Mutating an antibody against a Sporosarcina DUF503 protein

The target is a DUF503 domain-containing protein from Sporosarcina: MIIYAECIFFIPDVHSLKGKRSILKKMTDRVKNEFNVSIAEIDHQDLWQRTTLALVSVASVKAAAEGETKRAIRFLESNPEWEMTDLRLEYY

The starting antibody Fv, with each chain numbered sequentially, is: VH: QVQLQESGPGLVKPSETLSLTCAVSGYSISRFGWLGWIRQPPGKGLEWIGSIFYWGSTKYNPSLKSRVTISVDTSKNQFSLKLSSVTAADTAVYYCAGIYGVRNRKYNWGQGTLVTVSS VL: QSVLTQPPSVSAAPGQKVTISCSGSSSNIGFNGVSWYQQLPGTAPKRLIYDNSKRASGIPDRFSGSKSGTSATLGITGLQTGDEADYYCGTSDRKGRWVFGGGTKLEIK

Co-folded model of the target and the binder:
Amino acid sequence: MIIYAECIFFIPDVHSLKGKRSILKKMTDRVKNEFNVSIAEIDHQDLWQRTTLALVSVASVKAAAEGETKRAIRFLESNPEWEMTDLRLEYY
Amino acid sequence: QVQLQESGPGLVKPSETLSLTCAVSGYSISRFGWLGWIRQPPGKGLEWIGSIFYWGSTKYNPSLKSRVTISVDTSKNQFSLKLSSVTAADTAVYYCAGIYGVRNRKYNWGQGTLVTVSS
Amino acid sequence: QSVLTQPPSVSAAPGQKVTISCSGSSSNIGFNGVSWYQQLPGTAPKRLIYDNSKRASGIPDRFSGSKSGTSATLGITGLQTGDEADYYCGTSDRKGRWVFGGGTKLEIK
């Protein structure tokens, strides 16, 4: 089972691409270290206040991949510096 | 083929709770991203009531938030709407809907069910 | 009152072209992709367009969509009497709430 997710964020209080990238690095490094998922910014790379992060998880059982993806997404949501505006999932 | 079907009482008395269920067939609701309720008063436009991500996260229309509960029962492949303290203003056709896909977004709407609030 | 603004009605003759506008804000149309829905009398809304300009499966290419800034447009060419319906624009806002226009009645004369 493969789970693919896109998380779309709005970042209200950044003033530069460098400020945005600092937030992204902090959050994506934590996800890579703490959850069994792959994560990358896949859209809005040139916008200060917006990003789309893709997550991919694979496991032999749907519930395991789902649980890992859900925990990673809840961690991403917990950052008060940004607001998740949409969450989209597909299963393969 | 994915189908959504609303069910529940077509007549509800004022001050009571409107309760609807959306049954999903041909697809697991755990594969939808968002599951939602929309209503349309007779002769009027569409009003979003609220939505739920299948694992439990909810969003509600602020004008209705105090009266609305949306829930999911993945074991029955159903989700539901409860709207409390109804008045005549809540008379509408109620639609359930589901959204899935990431880049090729698919929307499935139920056929709608009329709910009349009347004594 | 609807969050997105549409004209109440438009009309045209068979075979002609119309456009239907949808006006919003930076927090909705300016932030997320726009969908368009056709509602034939007595039926549920049917999605025509998503992500501003992508046609839903089975929708003919005489239906088109576009967005500029905080406004979106549905275009219909080669009008047929079966196109007489109510048309709604919709999107989500920055908080993930679903928002709709008030609807536009298309009359075919």
């Amino acid at each position: 089972m493969i789970i693919y997710a896109e998380c779309i964020f709005f970042i209200p209080d950044v003033h530069s691409l460098k400020g945005k990238r600092s937030i992204l690095k902090k959050m994506t490094d934590r996800v890579k270290n703490e959850f069994n998922v792959s994560i990358a910014e896949i859209d809005h790379q040139d916008l200060w206040q917006r990003t789309t992060l893709a997550l991919v998880s694979v496991a032999s059982v749907k519930a395991a991949a789902e649980g890992e993806t859900k925990r990673a997404i809840r961690f991403l949501e917990s950052n008060p510096e940004w607001e998740m505006t949409d969450l989209r999932l597909e299963y393969y | 083929q994915v189908q959504l079907q609303e069910s529940g009482p077509g007549l509800v008395k004022p001050s009571e709770t409107l309760s609807l269920t959306c049954a999903v067939s041909g697809y697991s609701i755990s594969r939808f991203g968002w599951l939602g309720w929309i209503r349309q008063p007779p002769g009027k436009g569409l009003e979003w009531i609220g939505s739920i991500f299948y694992w439990g996260s909810t969003k509600y229309n602020p004008s209705l938030k105090s009266r609305v509960t949306i829930s999911v029962d993945t074991s029955k492949n159903q989700f539901s709407l409860k709207l409390s303290s109804v008045t005549a203003a809540d008379t509408a056709v109620y639609y359930c809907a589901g959204i899935y896909g990431v880049r090729n977004r698919k929307y499935n709407w139920g056929q709608g069910t009329l709910v009349t609030v009347s004594s | 009152q609807s969050v997105l603004t549409q004209p109440p009605s438009v009309s045209a003759a068979p075979g002609q072209k119309v456009t239907i506008s949808c006006s919003g804000s930076s927090s909705n149309i300016g932030f997320n992709g726009v969908s368009w829905y056709q509602q034939l009398p007595g039926t549920a809304p049917k999605r025509l367009i998503y992500d501003n300009s992508k046609r839903a499966s089975g929708i003919p290419d005489r239906f088109s969509g576009s967005k500029s800034g905080t406004s979106a447009t549905l275009g219909i060419t080669g009008l047929q009497t079966g196109d007489e319906a109510d048309y709604y624009c919709g999107t989500s806002d920055r908080k993930g709430r679903w928002v709709f226009g008030g609807g536009t009645k298309l009359e075919i004369k």

All structures and binding effects here are computed predictions, and none has been measured.

Q: What does heavy-chain S57->A + R105->K do? The serine has no steady target contact, while the arginine rests against target R88 despite their shared positive charge.

A: The predicted effect is negative, so the start remains the working design. The alanine finds no partner, the lysine still meets R88, and heavy-chain V102 loses its backbone hydrogen bond to R88, which may explain the setback.

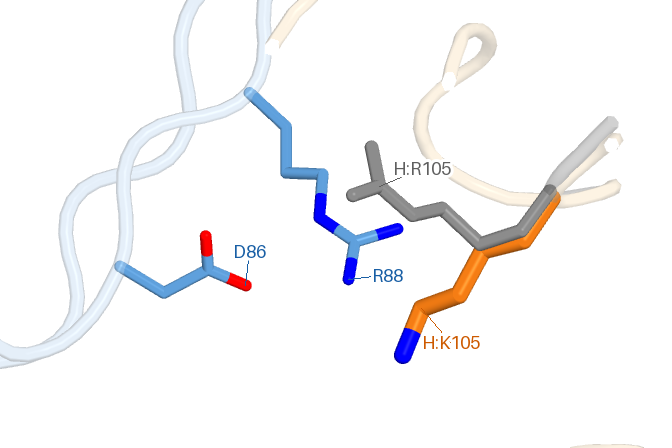
Heavy-chain R105->K near target D86 and R88, with the old side chain gray, the new one orange and target residues blue. Here and below, any dashes link polar atoms that lie close in one sampled model; the text follows the consensus of the predictions, so the two can differ.

Q: What about heavy-chain S30->L + Y100->R? The serine hydrogen-bonds to target K62 and, through its backbone, Y91. The tyrosine has no steady contact.

A: This mutant is expected to be a stronger binder and becomes the working design. The leucine backbone bonds to target K70, and the arginine grazes L89. Heavy-chain R31 gains a salt bridge to target E66, and heavy-chain F53 moves from target L89 to M84. The benefit may lie in this wider rearrangement.

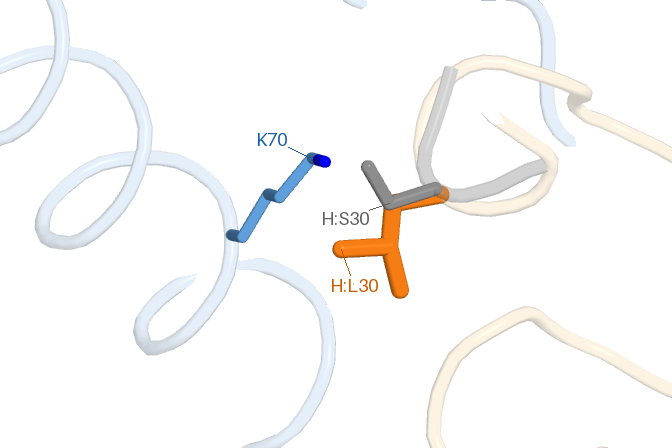
Heavy-chain S30->L near target K70, with the old binder laid onto the new pose.

Q: How does heavy-chain Y54->T + light-chain K95->R fare? The tyrosine lies against target K70, L87 and L89 and bonds to the K70 backbone. The lysine only brushes E83 and T85.

A: The pair is predicted to be helpful and is kept. The threonine merely skims target L87, but the arginine reaches F10 and forms a salt bridge with E83. Heavy-chain F53 also settles against target T85 and D86. These gains plausibly outweigh the lost tyrosine contacts.

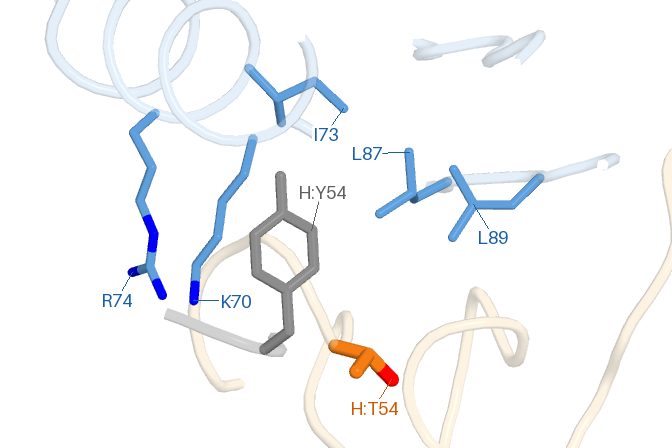
Heavy-chain Y54->T with target K70, I73, R74, L87 and L89.

Q: What happens with heavy-chain W34->T + W55->F? The first tryptophan grazes target L87. The second covers I3, L89, Y91 and the helix residues E66, T69, K70 and I73.

A: The predicted effect is positive, and both mutations join the working design. The threonine lightly touches target D86 and L87, while the phenylalanine keeps the helix contacts and L89. Heavy-chain L30 gains a backbone hydrogen bond to target Y91. Less bulk may let the loops seat better.

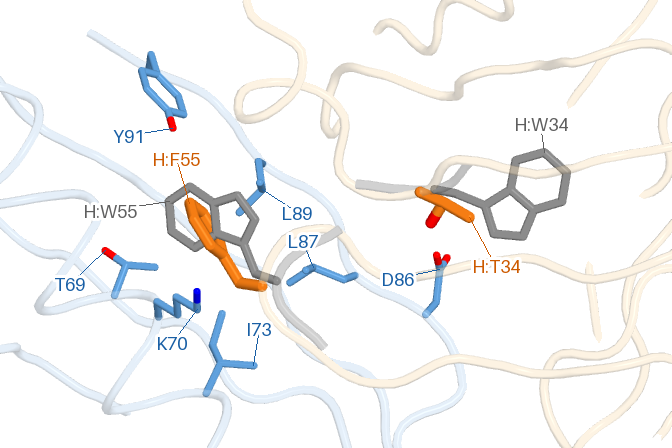
Heavy-chain W34->T + W55->F with target T69, K70, I73, D86, L87, L89 and Y91.

Q: What comes of heavy-chain F53->Y + light-chain R95->Y? The phenylalanine lies along target M84 through L87, and the arginine touches F10 and pairs with E83.

A: The mutant is predicted to be harmless, but without a gain it is not kept. The heavy-chain tyrosine adds hydrogen bonds to the target backbone at T85 and D86. The light-chain tyrosine retains target F10 but gives up the salt bridge, so the changes may cancel.

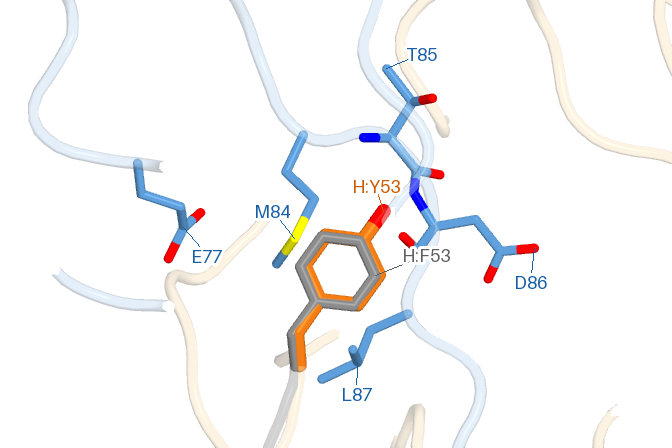
Heavy-chain F53->Y with target E77 and M84 through L87.

Q: And heavy-chain F32->Q + G101->L? The phenylalanine just reaches target L89, and the glycine skims R88, L89 and E90.

A: A much weaker binder is expected, and the pair is dropped. The glutamine grazes target L87, while the leucine sits against D86 and bonds to it through its backbone. Heavy-chain V102 loses target Y4 and E6, suggesting that the loop is pushed out of place.

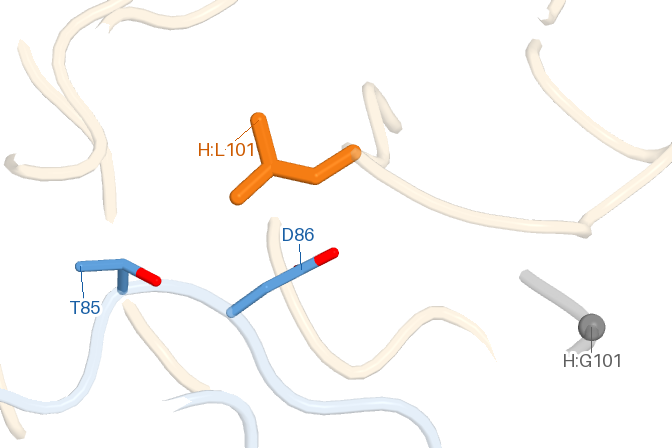
Heavy-chain G101->L near target T85 and D86, with the old binder laid onto the new pose.

Q: What does heavy-chain G56->T + R105->K change? The glycine brushes target R74, E77 and M84, and the arginine leans on R88.

A: It is predicted to be harmful and is set aside. The threonine contacts target I73 and R74 and hydrogen-bonds to E77, while the lysine stays near R88 without packing against it. Heavy-chain F55 loses target I73, and heavy-chain S57 loses its backbone bond to target E77. The threonine may be crowding its neighbors.

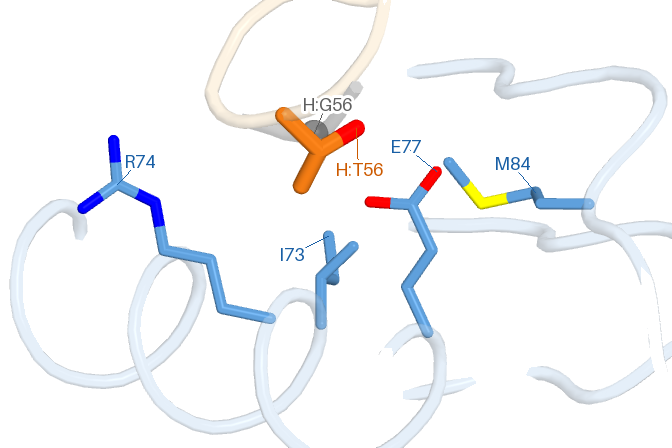
Heavy-chain G56->T with target I73, R74, E77 and M84.

Q: How about heavy-chain G101->D + light-chain F31->D? The glycine skims target R88 through E90. The phenylalanine rests on R50 and makes a backbone hydrogen bond to it.

A: The predicted effect is neutral, leaving the working design unchanged. The heavy-chain aspartate bonds backbone to backbone with target L89, a gain perhaps offset by repulsion from E90. The light-chain aspartate keeps the bond to target R50, which needs no ring.

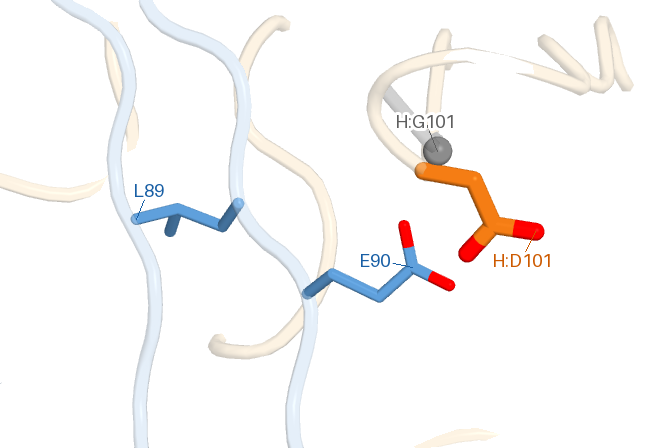
Heavy-chain G101->D beside target L89 and E90.

Q: What follows from heavy-chain S57->D + R105->K? The serine hydrogen-bonds to target E77 through both side chain and backbone, and the arginine lies against R88.

A: Predicted binding is about the same, and neither mutation is kept. The aspartate forms a salt bridge with target R74 but sits by negatively charged E77, possibly an even trade. The lysine remains near R88. Its tolerance here hints that its partner mutations contributed to the earlier setbacks.

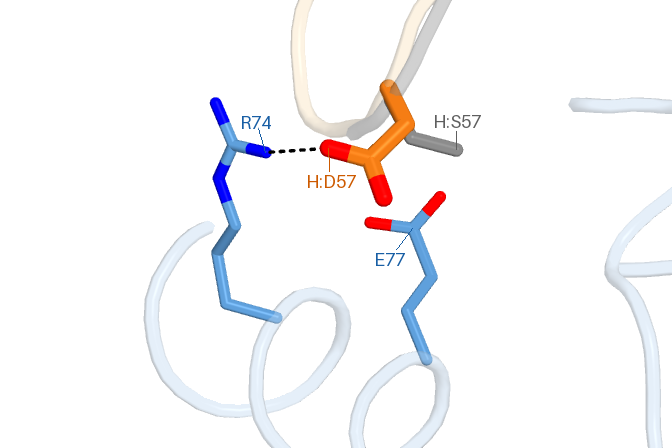
Heavy-chain S57->D beside target R74 and E77.

Q: What about heavy-chain L30->T + R31->S? Both old residues engage target Y91, the leucine by a backbone hydrogen bond and the arginine by packing.

A: This pair is predicted to be harmless, and the working design stands. The threonine keeps the backbone bond and adds a hydrogen bond to target E66, which may compensate for the serine only brushing L89 and Y91.

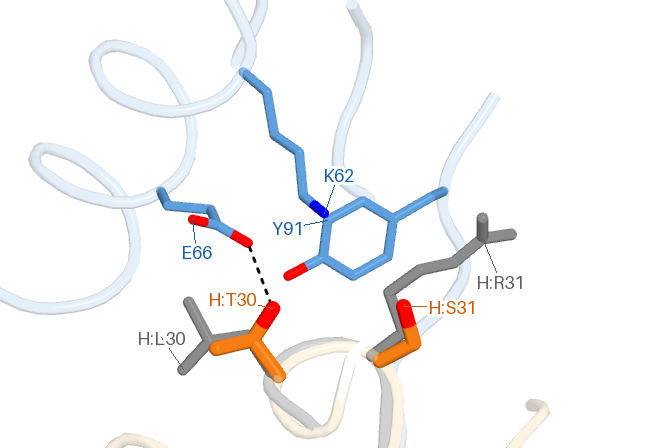
Heavy-chain L30->T + R31->S with target K62, E66 and Y91.

Q: How does light-chain F31->Y + G96->A fare? The phenylalanine holds target R50, and the glycine grazes T85.

A: No real change is predicted, so it is not adopted. The tyrosine keeps target R50, adds F10 and hydrogen-bonds to T85, which the alanine also contacts. However, light-chain R95 loses target F10 and E83, so the new contacts seem only to replace old ones.

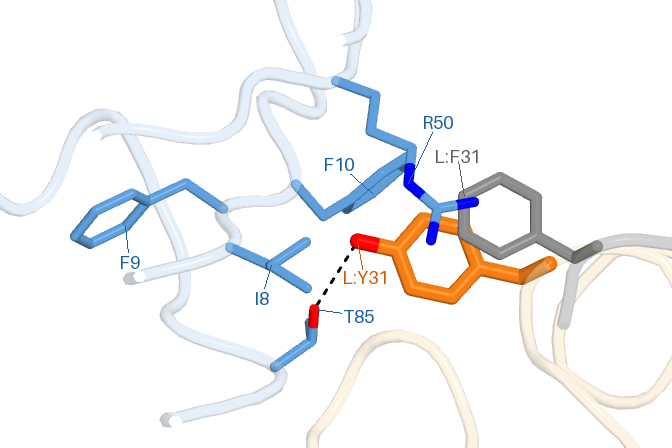
Light-chain F31->Y with target I8, F9, F10, R50 and T85.

Q: What happens with heavy-chain R31->S + F53->L? The arginine rests on target Y91, and the phenylalanine spans M84 through L87.

A: The mutant is expected to bind about as well and is not carried forward. The serine still meets target Y91, and the leucine covers the same stretch as the ring. That strand appears to accept a hydrophobic partner whether or not it is aromatic.

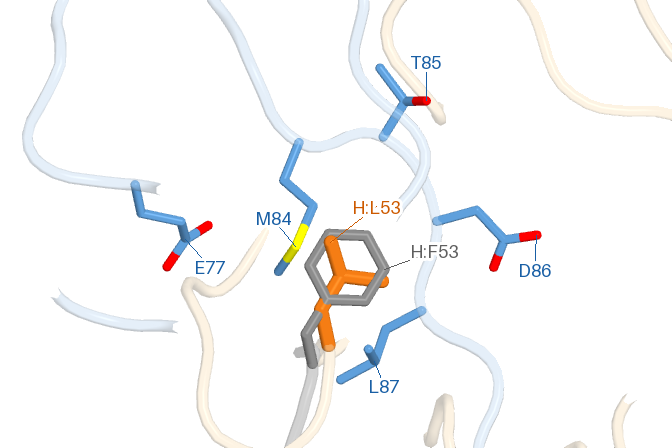
Heavy-chain F53->L with target E77 and M84 through L87.

Q: And heavy-chain G101->L + light-chain R94->L? The glycine lightly touches target R88 through E90, and the arginine lies on F10.

A: The predicted effect is strongly negative, and both are discarded. The light-chain leucine retains target F10. The heavy-chain leucine contacts target Y4, E6, R88 and L89, while heavy-chain V102 loses Y4, E6 and its backbone bond to R88. Both mutants with leucine here dislodge that valine, making this the likely cause. The tolerated aspartate left its contacts intact.

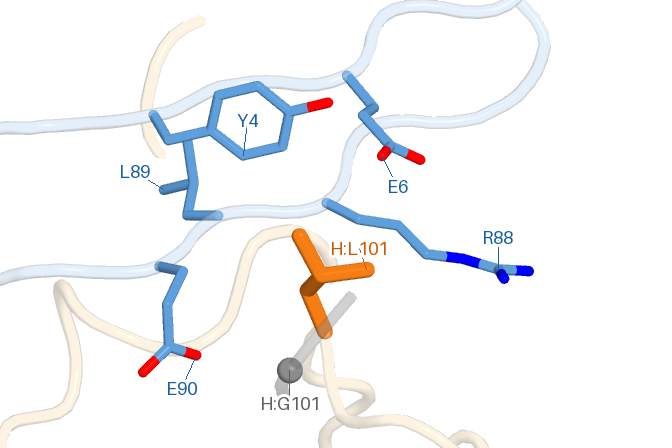
Heavy-chain G101->L with target Y4, E6, R88, L89 and E90.

Q: What does heavy-chain L30->S + F55->W, a return to the starting residues, do? The leucine backbone bonds to target Y91, and the phenylalanine covers E66, T69, K70, I73 and L89.

A: The reversal is predicted to be harmless, though it is not kept. The serine loses the bond, while the tryptophan adds target I3, L87 and Y91. These changes may balance, or the earlier gains may owe more to the accompanying mutations.

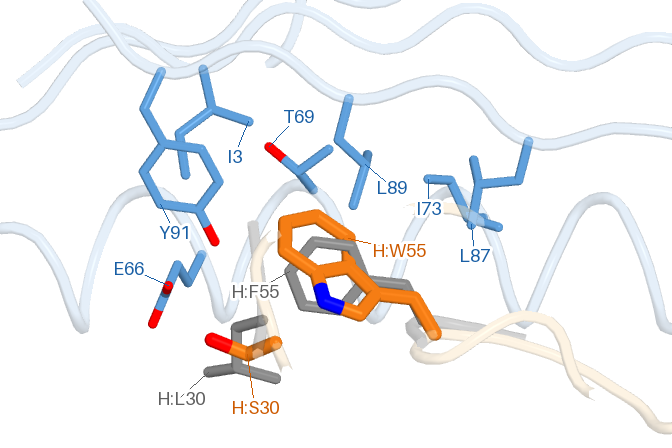
Heavy-chain L30->S + F55->W with target I3, E66, T69, I73, L87, L89 and Y91.

Q: What comes of heavy-chain G33->Y + light-chain G96->M? The first glycine skims target L87 and L89, and the second T85.

A: This mutant is expected to be a far weaker binder and is rejected. The tyrosine presses on target L87 through L89, and the methionine on M84 through D86. The pose shifts, and heavy-chain F53 loses target M84 through D86. The added bulk probably cannot fit the previous arrangement.

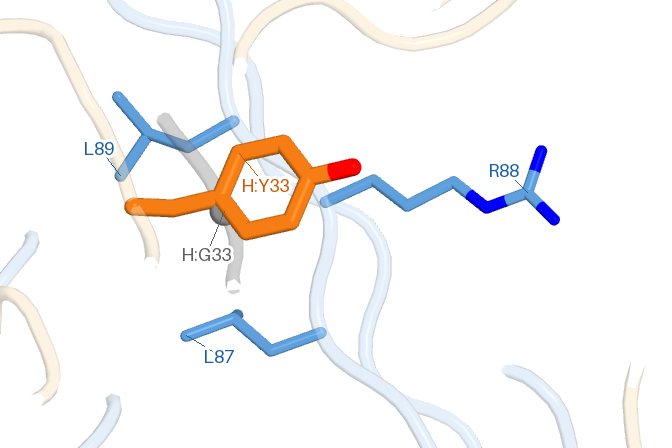
Heavy-chain G33->Y beside target L87, R88 and L89.

Q: How about heavy-chain G56->S + light-chain G96->N? The first glycine brushes target R74, E77 and M84, and the second T85.

A: The pair is predicted to be harmful and is dropped. The serine hydrogen-bonds to target E77, and the asparagine meets T85. As with threonine at position 56, heavy-chain F55 loses target I73. Heavy-chain K59 also loses its bond to the target M84 backbone. Crowding at either site could be responsible.

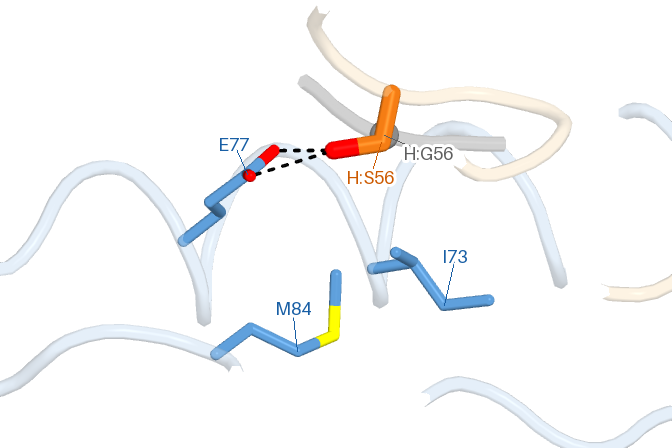
Heavy-chain G56->S with target I73, E77 and M84.

Q: What does heavy-chain R31->Y + light-chain F31->I change? The arginine lies against target Y91, and the phenylalanine against R50.

A: The predicted effect is neutral, so the working design stays. The tyrosine contacts target Y91 and hydrogen-bonds to E66, and the isoleucine keeps the backbone bond to R50. Heavy-chain F55 loses target E66 and heavy-chain L30 its bond to target Y91, perhaps offsetting the gain.

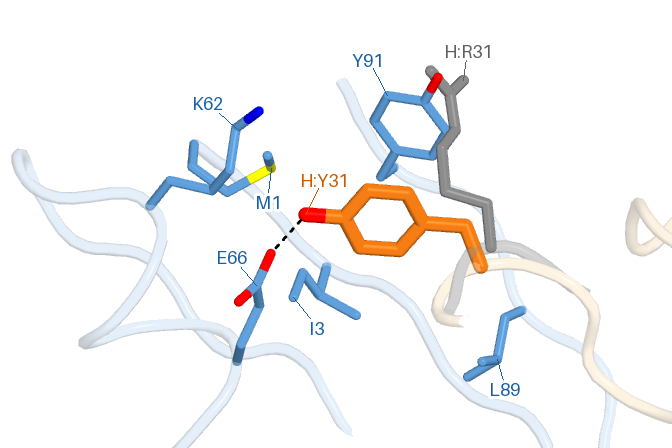
Heavy-chain R31->Y with target M1, I3, K62, E66, L89 and Y91.

The best design carries heavy-chain S30->L + W34->T + Y54->T + W55->F + Y100->R and light-chain K95->R. It is predicted to bind far better than the start, and its sequence is: VH: QVQLQESGPGLVKPSETLSLTCAVSGYSILRFGTLGWIRQPPGKGLEWIGSIFTFGSTKYNPSLKSRVTISVDTSKNQFSLKLSSVTAADTAVYYCAGIRGVRNRKYNWGQGTLVTVSS VL: QSVLTQPPSVSAAPGQKVTISCSGSSSNIGFNGVSWYQQLPGTAPKRLIYDNSKRASGIPDRFSGSKSGTSATLGITGLQTGDEADYYCGTSDRRGRWVFGGGTKLEIK

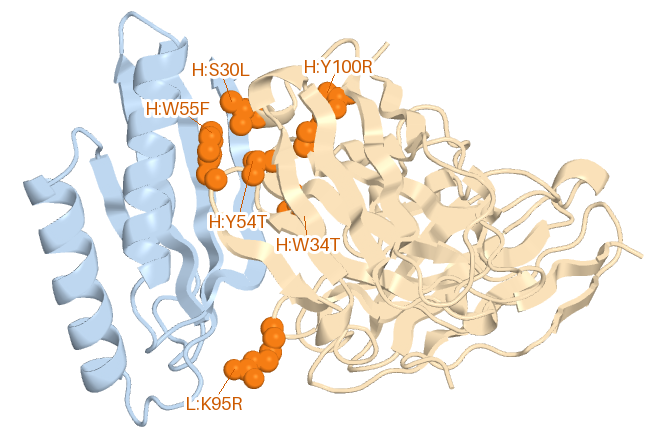
The final complex, with the target pale blue, the binder pale orange and side chains that differ from the start as orange spheres.

The predictions favor hydrophobic side chains at the heart of this interface. Heavy-chain V102 sits against target Y4, E6, R88 and L89. Heavy-chain position 53 covers target M84 through L87 with phenylalanine, tyrosine or leucine, and heavy-chain position 55 meets the target helix with phenylalanine or tryptophan.

Around them, the favored design matches the target's acidic residues with polar partners: heavy-chain R103 with target E6, heavy-chain S57 with target E77, and both heavy-chain K59 and light-chain R95 with target E83. Light-chain R94 and R95 also cover target F10. Heavy-chain positions 30 and 31, near target Y91, accept varied side chains, as does light-chain position 31, whose backbone holds target R50.

The predictions disfavor leucine at heavy-chain 101 and even small side chains at heavy-chain 56. They also caution against bulk at heavy-chain 33 or anything beyond alanine at light-chain 96, although paired mutations leave individual blame uncertain. At these glycines, a new contact tends to cost more than it gains when it displaces a well-seated neighbor.